Designing a minibinder against an AMP-binding enzyme

The starting design is an 89-residue helical minibinder that lies against its target, an AMP-binding enzyme from Rhodoferax sp., mainly through its fourth and fifth helices. All structures and binding effects described here are computed, and none has been measured.

Target sequence: TGKVSEAAVIGVPDEIKGSAIVCVCVPMPGVAADAALQAELSQAVVHGMGASYRPRQVLLVSDLPKTRNMKIMRRVVRSVYRGDSPGDLSSLVNPETVAELQGKLTG

Starting design: GEDEEDLEEIAEEIYEKLKRGNVNVDINDLRRLIKSKRGRRALLKAAKKSNPRVYEEFEEYVEELEESEDEEEIEVFMAAFILLVVAFN

Computed backbone of the complex, before any changes:
């Protein structure tokens, strides 16, 4: 759709399903981070995989945790989502992204 | 052989269906491609031809899958491919 500049897809443990899909996406500049965009992204996964694979959550953030080489650190995203310790953060160049993600999850 | 060419054709078809955004994809075909090294290579090749950004990002997922040796999260990689194709096209 061209509305997203970056995306991280993670699997998280789910007490009911065993595991669930969570998508964390960065909208393109000028694109509103709203419920319509969340629904559009969720529907893209459903349309491709079927309704049983609907993401548990689609989160819209302003940036994703990255290394200096601009590699998205999905391990960090997963740990923050689960409330676990993210482990070794020595490669993380933008720690403010962790705080933003935590804020969206707590409230 | 013929199996490799079939995988590449299947991967290209899946990529194009996802790019259009309103066509059902054969989920069993996608799962099969992602579960095999040859299938993952076919998906990467399809992405590289069409959108290098999808290729670059999905390559990271493939690397992680092969390093972890944990294939229990195949559905996560399936969803990632779908989302990357849709998001960047």
């Amino acid at each position: 759709t061209g509305k997203v500049s970056e995306a991280a897809v993670i699997g998280v443990p789910d007490e009911i399903k065993g595991s669930a899909i969570v998508c964390v996406c960065v909208p393109m500049p000028g694109v509103a981070a709203d419920a319509a965009l969340q629904a559009e992204l969720s529907q893209a996964v459903v349309h491709g995989m079927g309704a049983s694979y609907r993401p548990r959550q689609v989160l819209l953030v302003s940036d994703l945790p990255k290394t200096r080489n601009m590699k998205i650190m999905r391990r960090v995203v997963r740990s923050v989502y689960r409330g676990d310790s993210p482990g070794d953060l020595s490669s993380l160049v933008n720690p403010e992204t962790v705080a933003e993600l935590q804020g969206k999850l707590t409230g | 052989g013929e199996d490799e060419e079939d995988l590449e054709e299947i991967a290209e078809e899946i990529y194009e269906k996802l790019k259009r955004g309103n066509v059902n994809v054969d989920i069993n075909d996608l799962r099969r491609l992602i579960k095999s090294k040859r299938g993952r290579r076919a998906l990467l090749k399809a992405a590289k031809k069409s959108n290098p950004r999808v290729y670059e990002e999905f390559e990271e997922y493939v690397e992680e899958l092969e390093e972890s040796e944990d294939e229990e999260e195949i559905e996560v990689f399936m969803a990632a491919f779908i989302l990357l194709v849709v998001a960047f096209n």

Binder helix 5 covers a largely nonpolar surface that includes the target's Val9, Ile21, Leu41 and Met49. Helix 4 hydrogen-bonds to the backbone of the target strand containing Ser5 and Val9, and forms salt bridges with the target's Lys71, Arg74 and Arg78. Each candidate mutates the baseline, the best design so far, and is compared with it. Mutated residues always belong to the binder.

1. Val25→Gln in a loop, with Glu57→Lys in helix 4, leaves predicted binding about the same. Position 25 loses its faint contact with the target's Gly48. Lys57 gains a salt bridge to the target's Glu6, while binder Glu60 loses one to the target's Lys71, so the changes may cancel. The baseline stays.

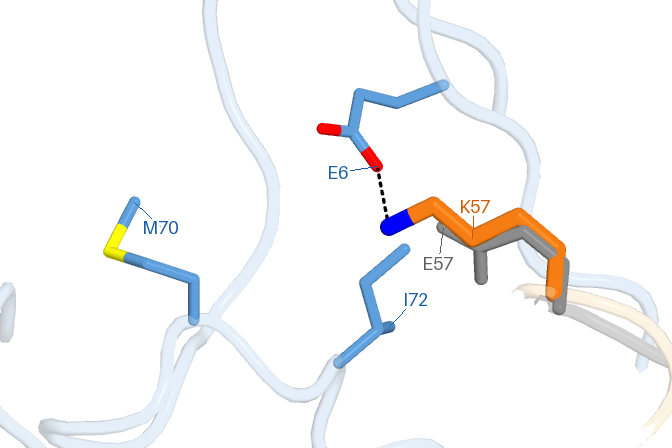
Glu57→Lys near the target's Glu6, Met70 and Ile72, with the old side chain gray, the new one orange and target residues blue. Here and below, any dashes link polar atoms that lie close in one sampled model; a bond that most other predictions lack is treated as absent in the text.

2. Glu75→Ala and Ala80→Ser, both in helix 5, are predicted to weaken binding sharply. Glu75 lies against the target's Met49 and Tyr53, and Ala80 against its Val9, but the mutant cannot be placed reliably. Lost contact area or a hydroxyl on a nonpolar surface could be responsible. Neither mutation is kept.

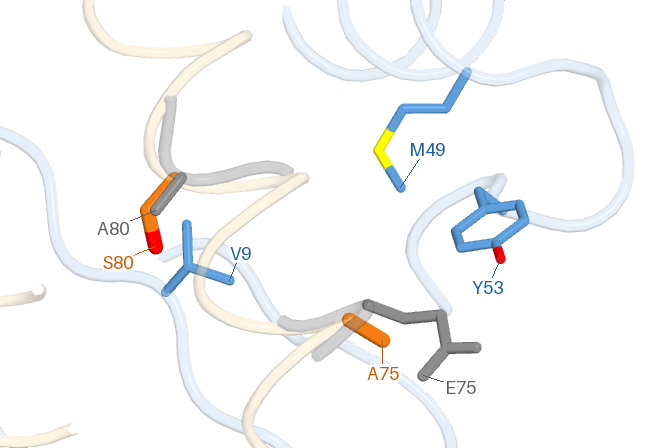
Glu75→Ala and Ala80→Ser with the target's Val9, Met49 and Tyr53.

3. Ala79→Ser, in helix 5, comes out behind in the prediction and is dropped. Alanine fits against the target's Ile21, whereas serine only grazes Ile21, Val45 and Met49. These nonpolar neighbors probably offer the hydroxyl nothing to replace the water it gives up.

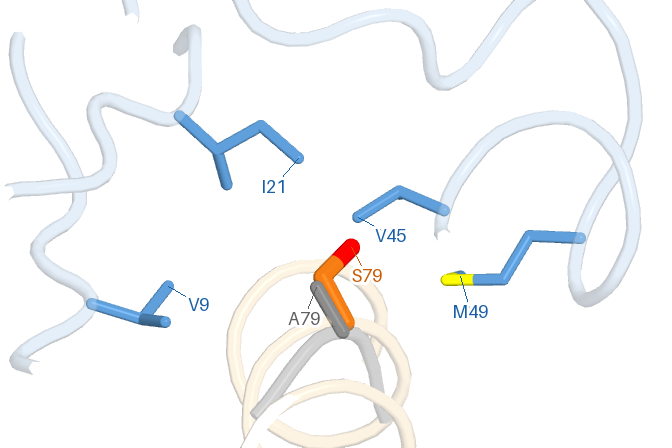
Ala79→Ser with the target's Val9, Ile21, Val45 and Met49.

4. Ala87→Thr, near the end of helix 5, makes no real difference to predicted binding. Threonine keeps the contact with the target's Val4 but loses the backbone hydrogen bond to its Gly2, suggesting that this bond is dispensable. Ala87 remains.

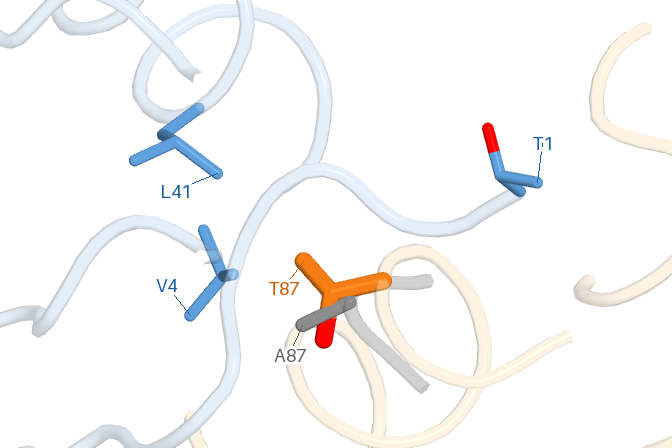
Ala87→Thr beside the target's Thr1, Val4 and Leu41.

5. Glu75→Pro and Phe88→Leu, both in helix 5, come out level in the prediction. Pro75 keeps the target's Tyr53 but releases Met49, and Leu88 keeps the target's Ser5 but releases Glu6. Binder Val76 newly reaches the target's Gly11, which may compensate. The baseline is unchanged.

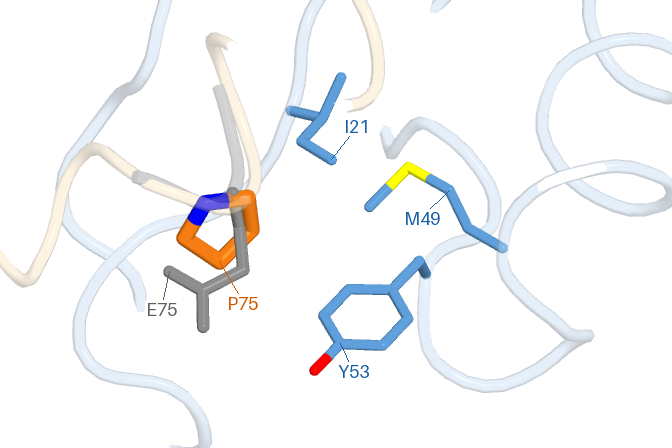
Glu75→Pro with the target's Ile21, Met49 and Tyr53.

6. For the loop mutation Val23→His, predicted binding holds steady. A backbone hydrogen bond to the target's His47 gives way to packing against the same residue, apparently an even trade. Valine stays.

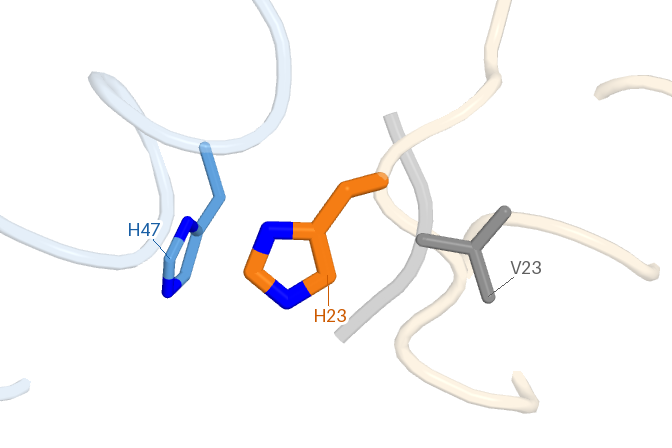
Val23→His next to the target's His47.

7. Tyr61→Glu, in helix 4, is predicted to diminish binding greatly and is rejected. Tyrosine hydrogen-bonds to the backbone of the target's Val9 and rests against its Arg74. With glutamate, no dependable binding arrangement emerges, which suggests that the ring and its hydroxyl help anchor the binder.

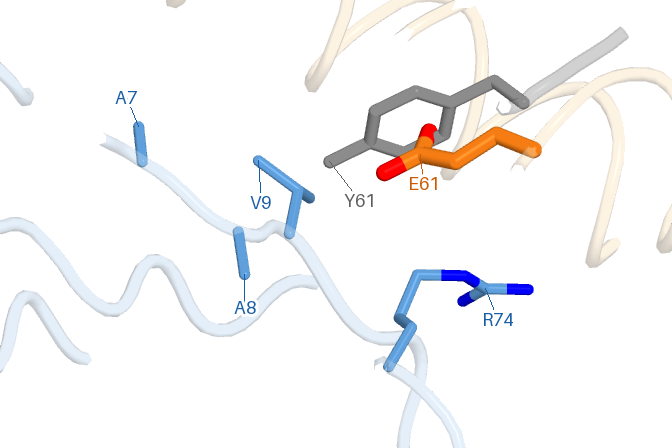
Tyr61→Glu with the target's Ala7, Ala8, Val9 and Arg74.

8. Arg53→Gln in helix 4, with Met78→Val in helix 5, is predicted to weaken binding. Position 53 still hydrogen-bonds to the backbone of the target's Ser5, and position 78 still meets its Met49. Elsewhere some packing is gained, but binder Glu60 and Glu64 lose their salt bridges to the target's Lys71 and Arg78. The contacts single out neither mutation, and both are dropped.

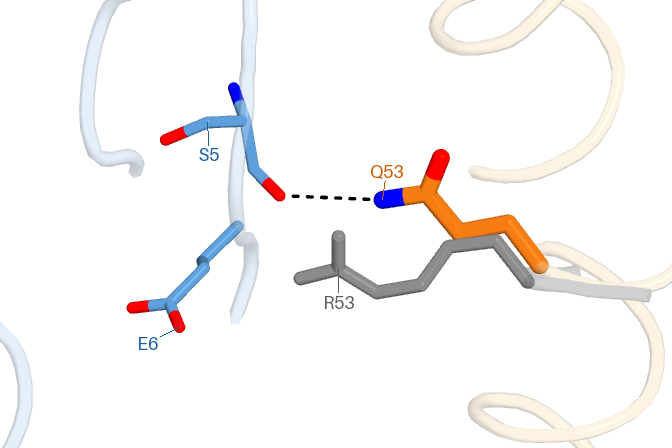
Arg53→Gln beside the target's Ser5 and Glu6.

9. Ala87→Glu leaves the prediction essentially unchanged. Glutamate gives up the backbone bond to the target's Gly2, but hydrogen-bonds to its Thr1 and Lys3 backbone and touches its Val4 and Leu41. Binder Glu60 loses its salt bridge. This helix end seems tolerant of varied side chains, and alanine is retained.

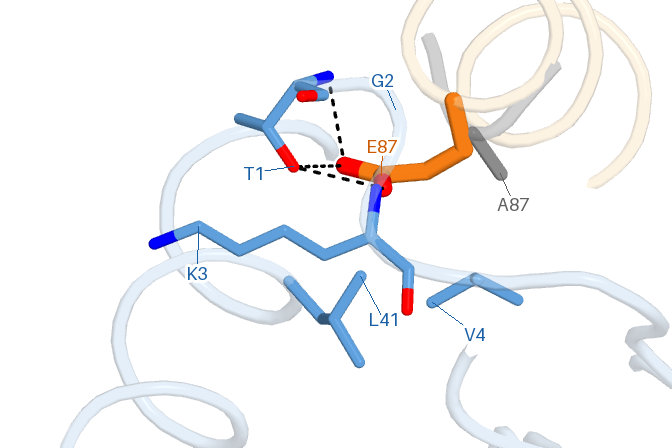
Ala87→Glu with the target's Thr1, Gly2, Lys3, Val4 and Leu41.

10. Glu57→Gln with Phe88→Met is predicted to strengthen binding, and the pair enters the baseline. Glu57 only brushes the target's Ile72, whereas Gln57 hydrogen-bonds to the backbone of its Ser5 and Ala7 and lies against Glu6. Met88 makes lighter contact than phenylalanine did. Binder Glu60 and Tyr61 gain hydrogen bonds to the target backbone, Glu63 takes over the salt bridge to the target's Lys71, and Glu64 loses the one to its Arg78. An amide can both donate and accept hydrogen bonds, so it plausibly suits a strand edge, though neither mutation is tested alone.

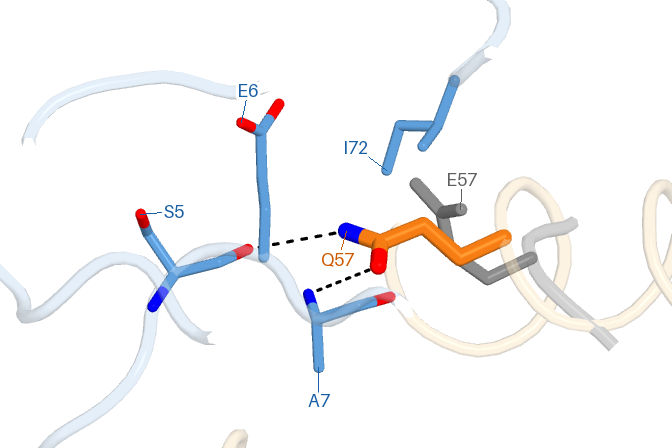
Glu57→Gln with the target's Ser5, Glu6, Ala7 and Ile72.

11. Val23→Tyr comes out ahead in the prediction and is carried forward. In this baseline valine scarcely reaches the target's His47, while tyrosine spreads across Ala44, His47 and Gly48 of that helix. Binder Glu73 also gains a salt bridge to the target's Arg78. The small target residues probably leave room for a broad ring, which covers more than histidine did.

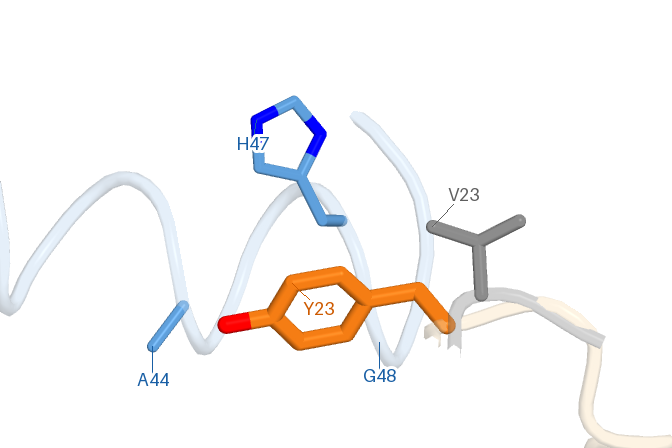
Val23→Tyr with the target's Ala44, His47 and Gly48.

12. Val76→Glu, in helix 5, is predicted to diminish binding. Glutamate keeps valine's contacts with the target's Val9 and Ile10, and adds a hydrogen bond to its Gly11 backbone and salt bridges to its Arg74 and Arg78. Binder Glu73 loses its own bridge to Arg78. Partly burying a charge may cost more than these bonds return, and Val76 stays.

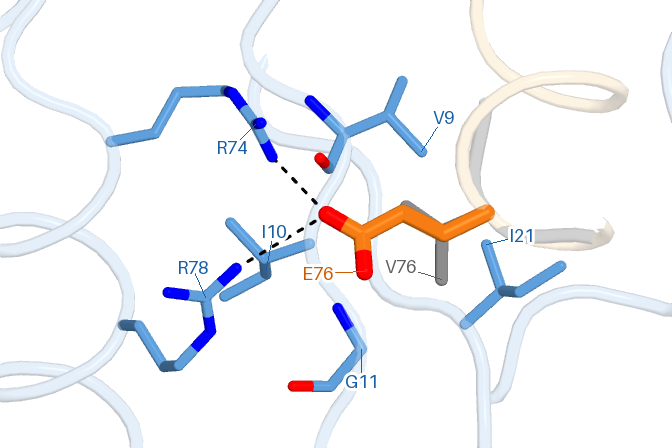
Val76→Glu with the target's Val9, Ile10, Gly11, Ile21, Arg74 and Arg78.

13. With Tyr23→Thr, the candidate falls behind in the prediction. Threonine touches the target's His47 but no longer covers Ala44 or Gly48, supporting the idea that breadth of contact matters in this loop. Tyrosine is kept.

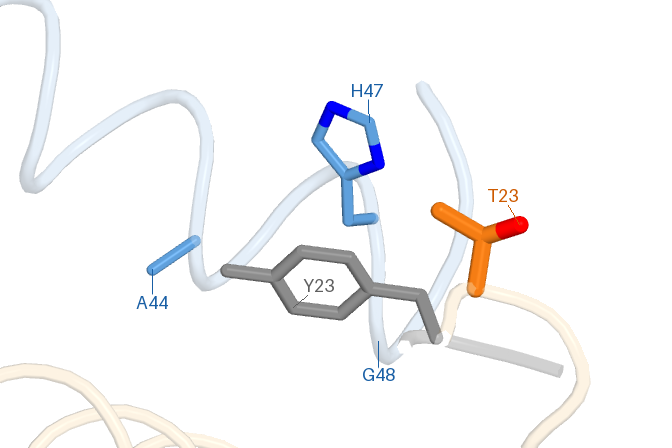
Tyr23→Thr with the target's Ala44, His47 and Gly48.

14. Glu75→Val and Met78→Ile together are predicted to weaken binding. Val75 trades the target's Met49 for Ile21 while keeping Tyr53, and Ile78 still touches Met49. Binder Glu60 and Tyr61 lose their hydrogen bonds to the backbone of the target's Ile72 and Ala7. Both new side chains branch close to the backbone and might shift how helix 5 sits. Neither is adopted.

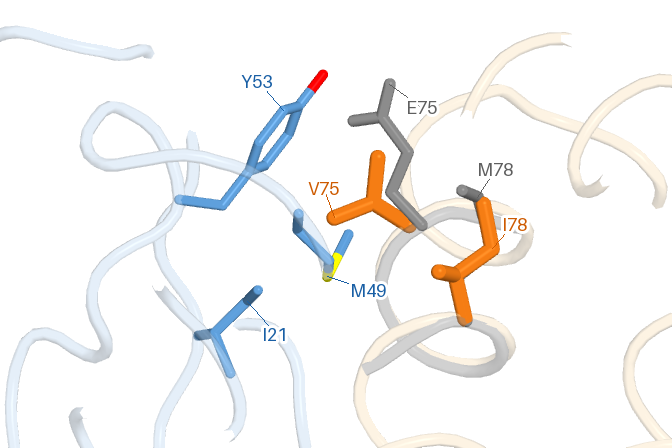
Glu75→Val and Met78→Ile with the target's Ile21, Met49 and Tyr53.

15. Arg31→Leu, in helix 2, comes out behind in the prediction and is discarded. Arginine only skims the target's Tyr53 in this baseline, and leucine makes no lasting contact. Binder Ala79 gains contact with the target's Met49, and Glu63 loses its salt bridge to the target's Lys71. The local contacts do little to explain the result.

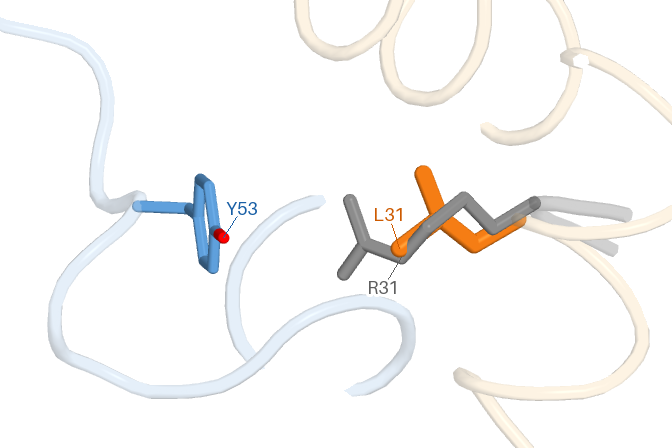
Arg31→Leu near the target's Tyr53.

16. Glu60→Gln, in helix 4, is predicted to boost binding and joins the baseline. Glutamine keeps the contact with the target's Lys71 and the hydrogen bond to its Ile72 backbone, and now also nestles against Ile72. With binder Glu63 already pairing with the lysine, a neutral amide is probably easier to bury here than a carboxylate.

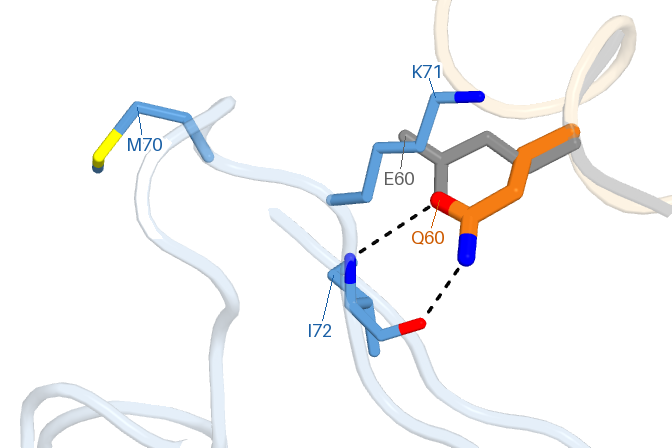
Glu60→Gln with the target's Met70, Lys71 and Ile72.

17. Leu83→His, in helix 5, falls far behind in the prediction. Leucine sits against the target's Cys23 and Leu41, and histidine touches these plus Val9 and Val45. Binder Glu73 loses a salt bridge to the target's Arg74, and Glu75 shifts off the target's Met49. A polar ring likely fits this hydrophobic pocket poorly, despite touching more of it. Leucine stays.

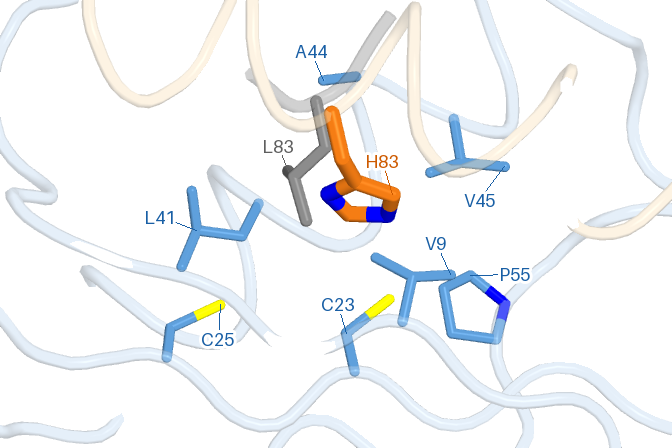
Leu83→His among the target's Val9, Cys23, Leu41 and Val45.

18. Tyr61→Glu, tried on the current baseline, is again predicted to weaken binding severely. Glutamate forms a salt bridge with the target's Arg74, but forfeits tyrosine's hydrogen bonds to the target's Ala7 and Val9 backbone and its packing against Val9 and Arg74. Charge pairing appears to be a poor substitute, and Tyr61 is retained.

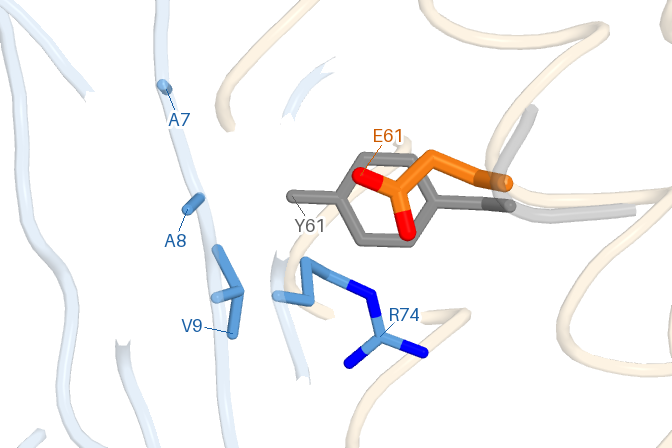
Tyr61→Glu with the target's Ala7, Ala8, Val9 and Arg74.

19. Val76→Glu, now alongside Gln60, once more comes out behind in the prediction. Glutamate makes the same hydrogen bond and salt bridges as before, and this time binder Glu73 loses its bridge to the target's Arg74. The two glutamates may compete for the arginines, adding to the likely cost of burial. The baseline stands.

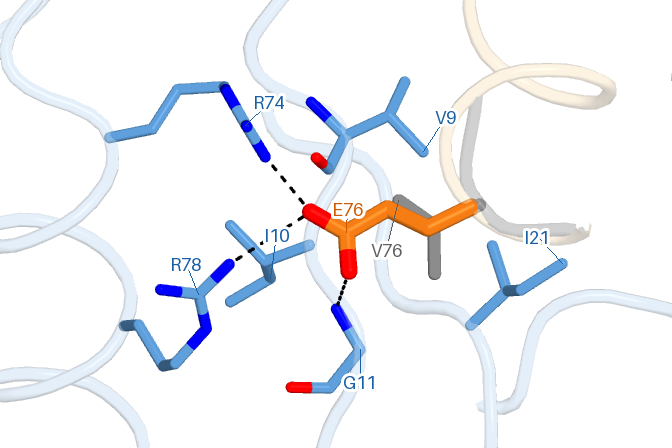
Val76→Glu with the target's Val9, Ile10, Gly11, Ile21, Arg74 and Arg78.

The best design is candidate 16, carrying Val23→Tyr, Glu57→Gln, Glu60→Gln and Phe88→Met. It is predicted to bind far more strongly than the starting design, with a confidently modelled interface.

Final design: GEDEEDLEEIAEEIYEKLKRGNYNVDINDLRRLIKSKRGRRALLKAAKKSNPRVYEQFEQYVEELEESEDEEEIEVFMAAFILLVVAMN

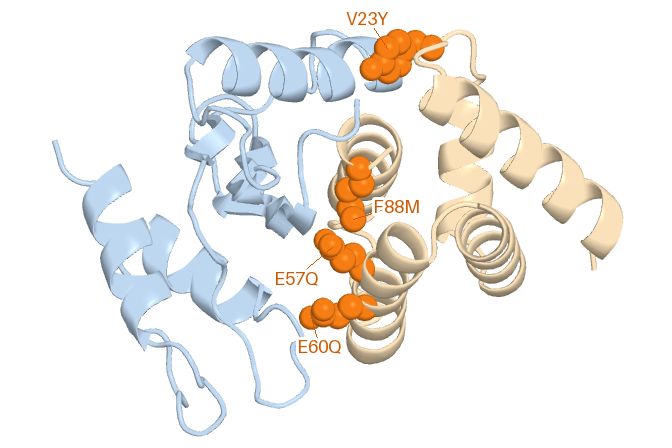
The final complex, with the target pale blue, the binder pale orange and the side chains that differ from the start as orange spheres.

Against this target, the predictions favor a nonpolar face on binder helix 5: Val76 on the target's Val9 and Ile10, a small Ala79 against its Ile21, and Leu83 in the pocket by its Cys23 and Leu41. On helix 4 they favor uncharged side chains that hydrogen-bond to the target backbone, namely Tyr61, Gln60 and probably Gln57. At binder position 23 they favor a broad aromatic ring across the target's Ala44, His47 and Gly48. Binder Glu63, Glu64 and Glu73 complement the target's Lys71 and Arg74, while position 87 tolerates variety.

The predictions argue against the polar or charged replacements tried at binder positions 76, 79 and 83, and against trading Tyr61 for a salt bridge. They also favor keeping Arg31 and, less certainly, Met78, which is changed only in paired mutations. Added contacts appear to help only when their chemistry suits the surface they cover.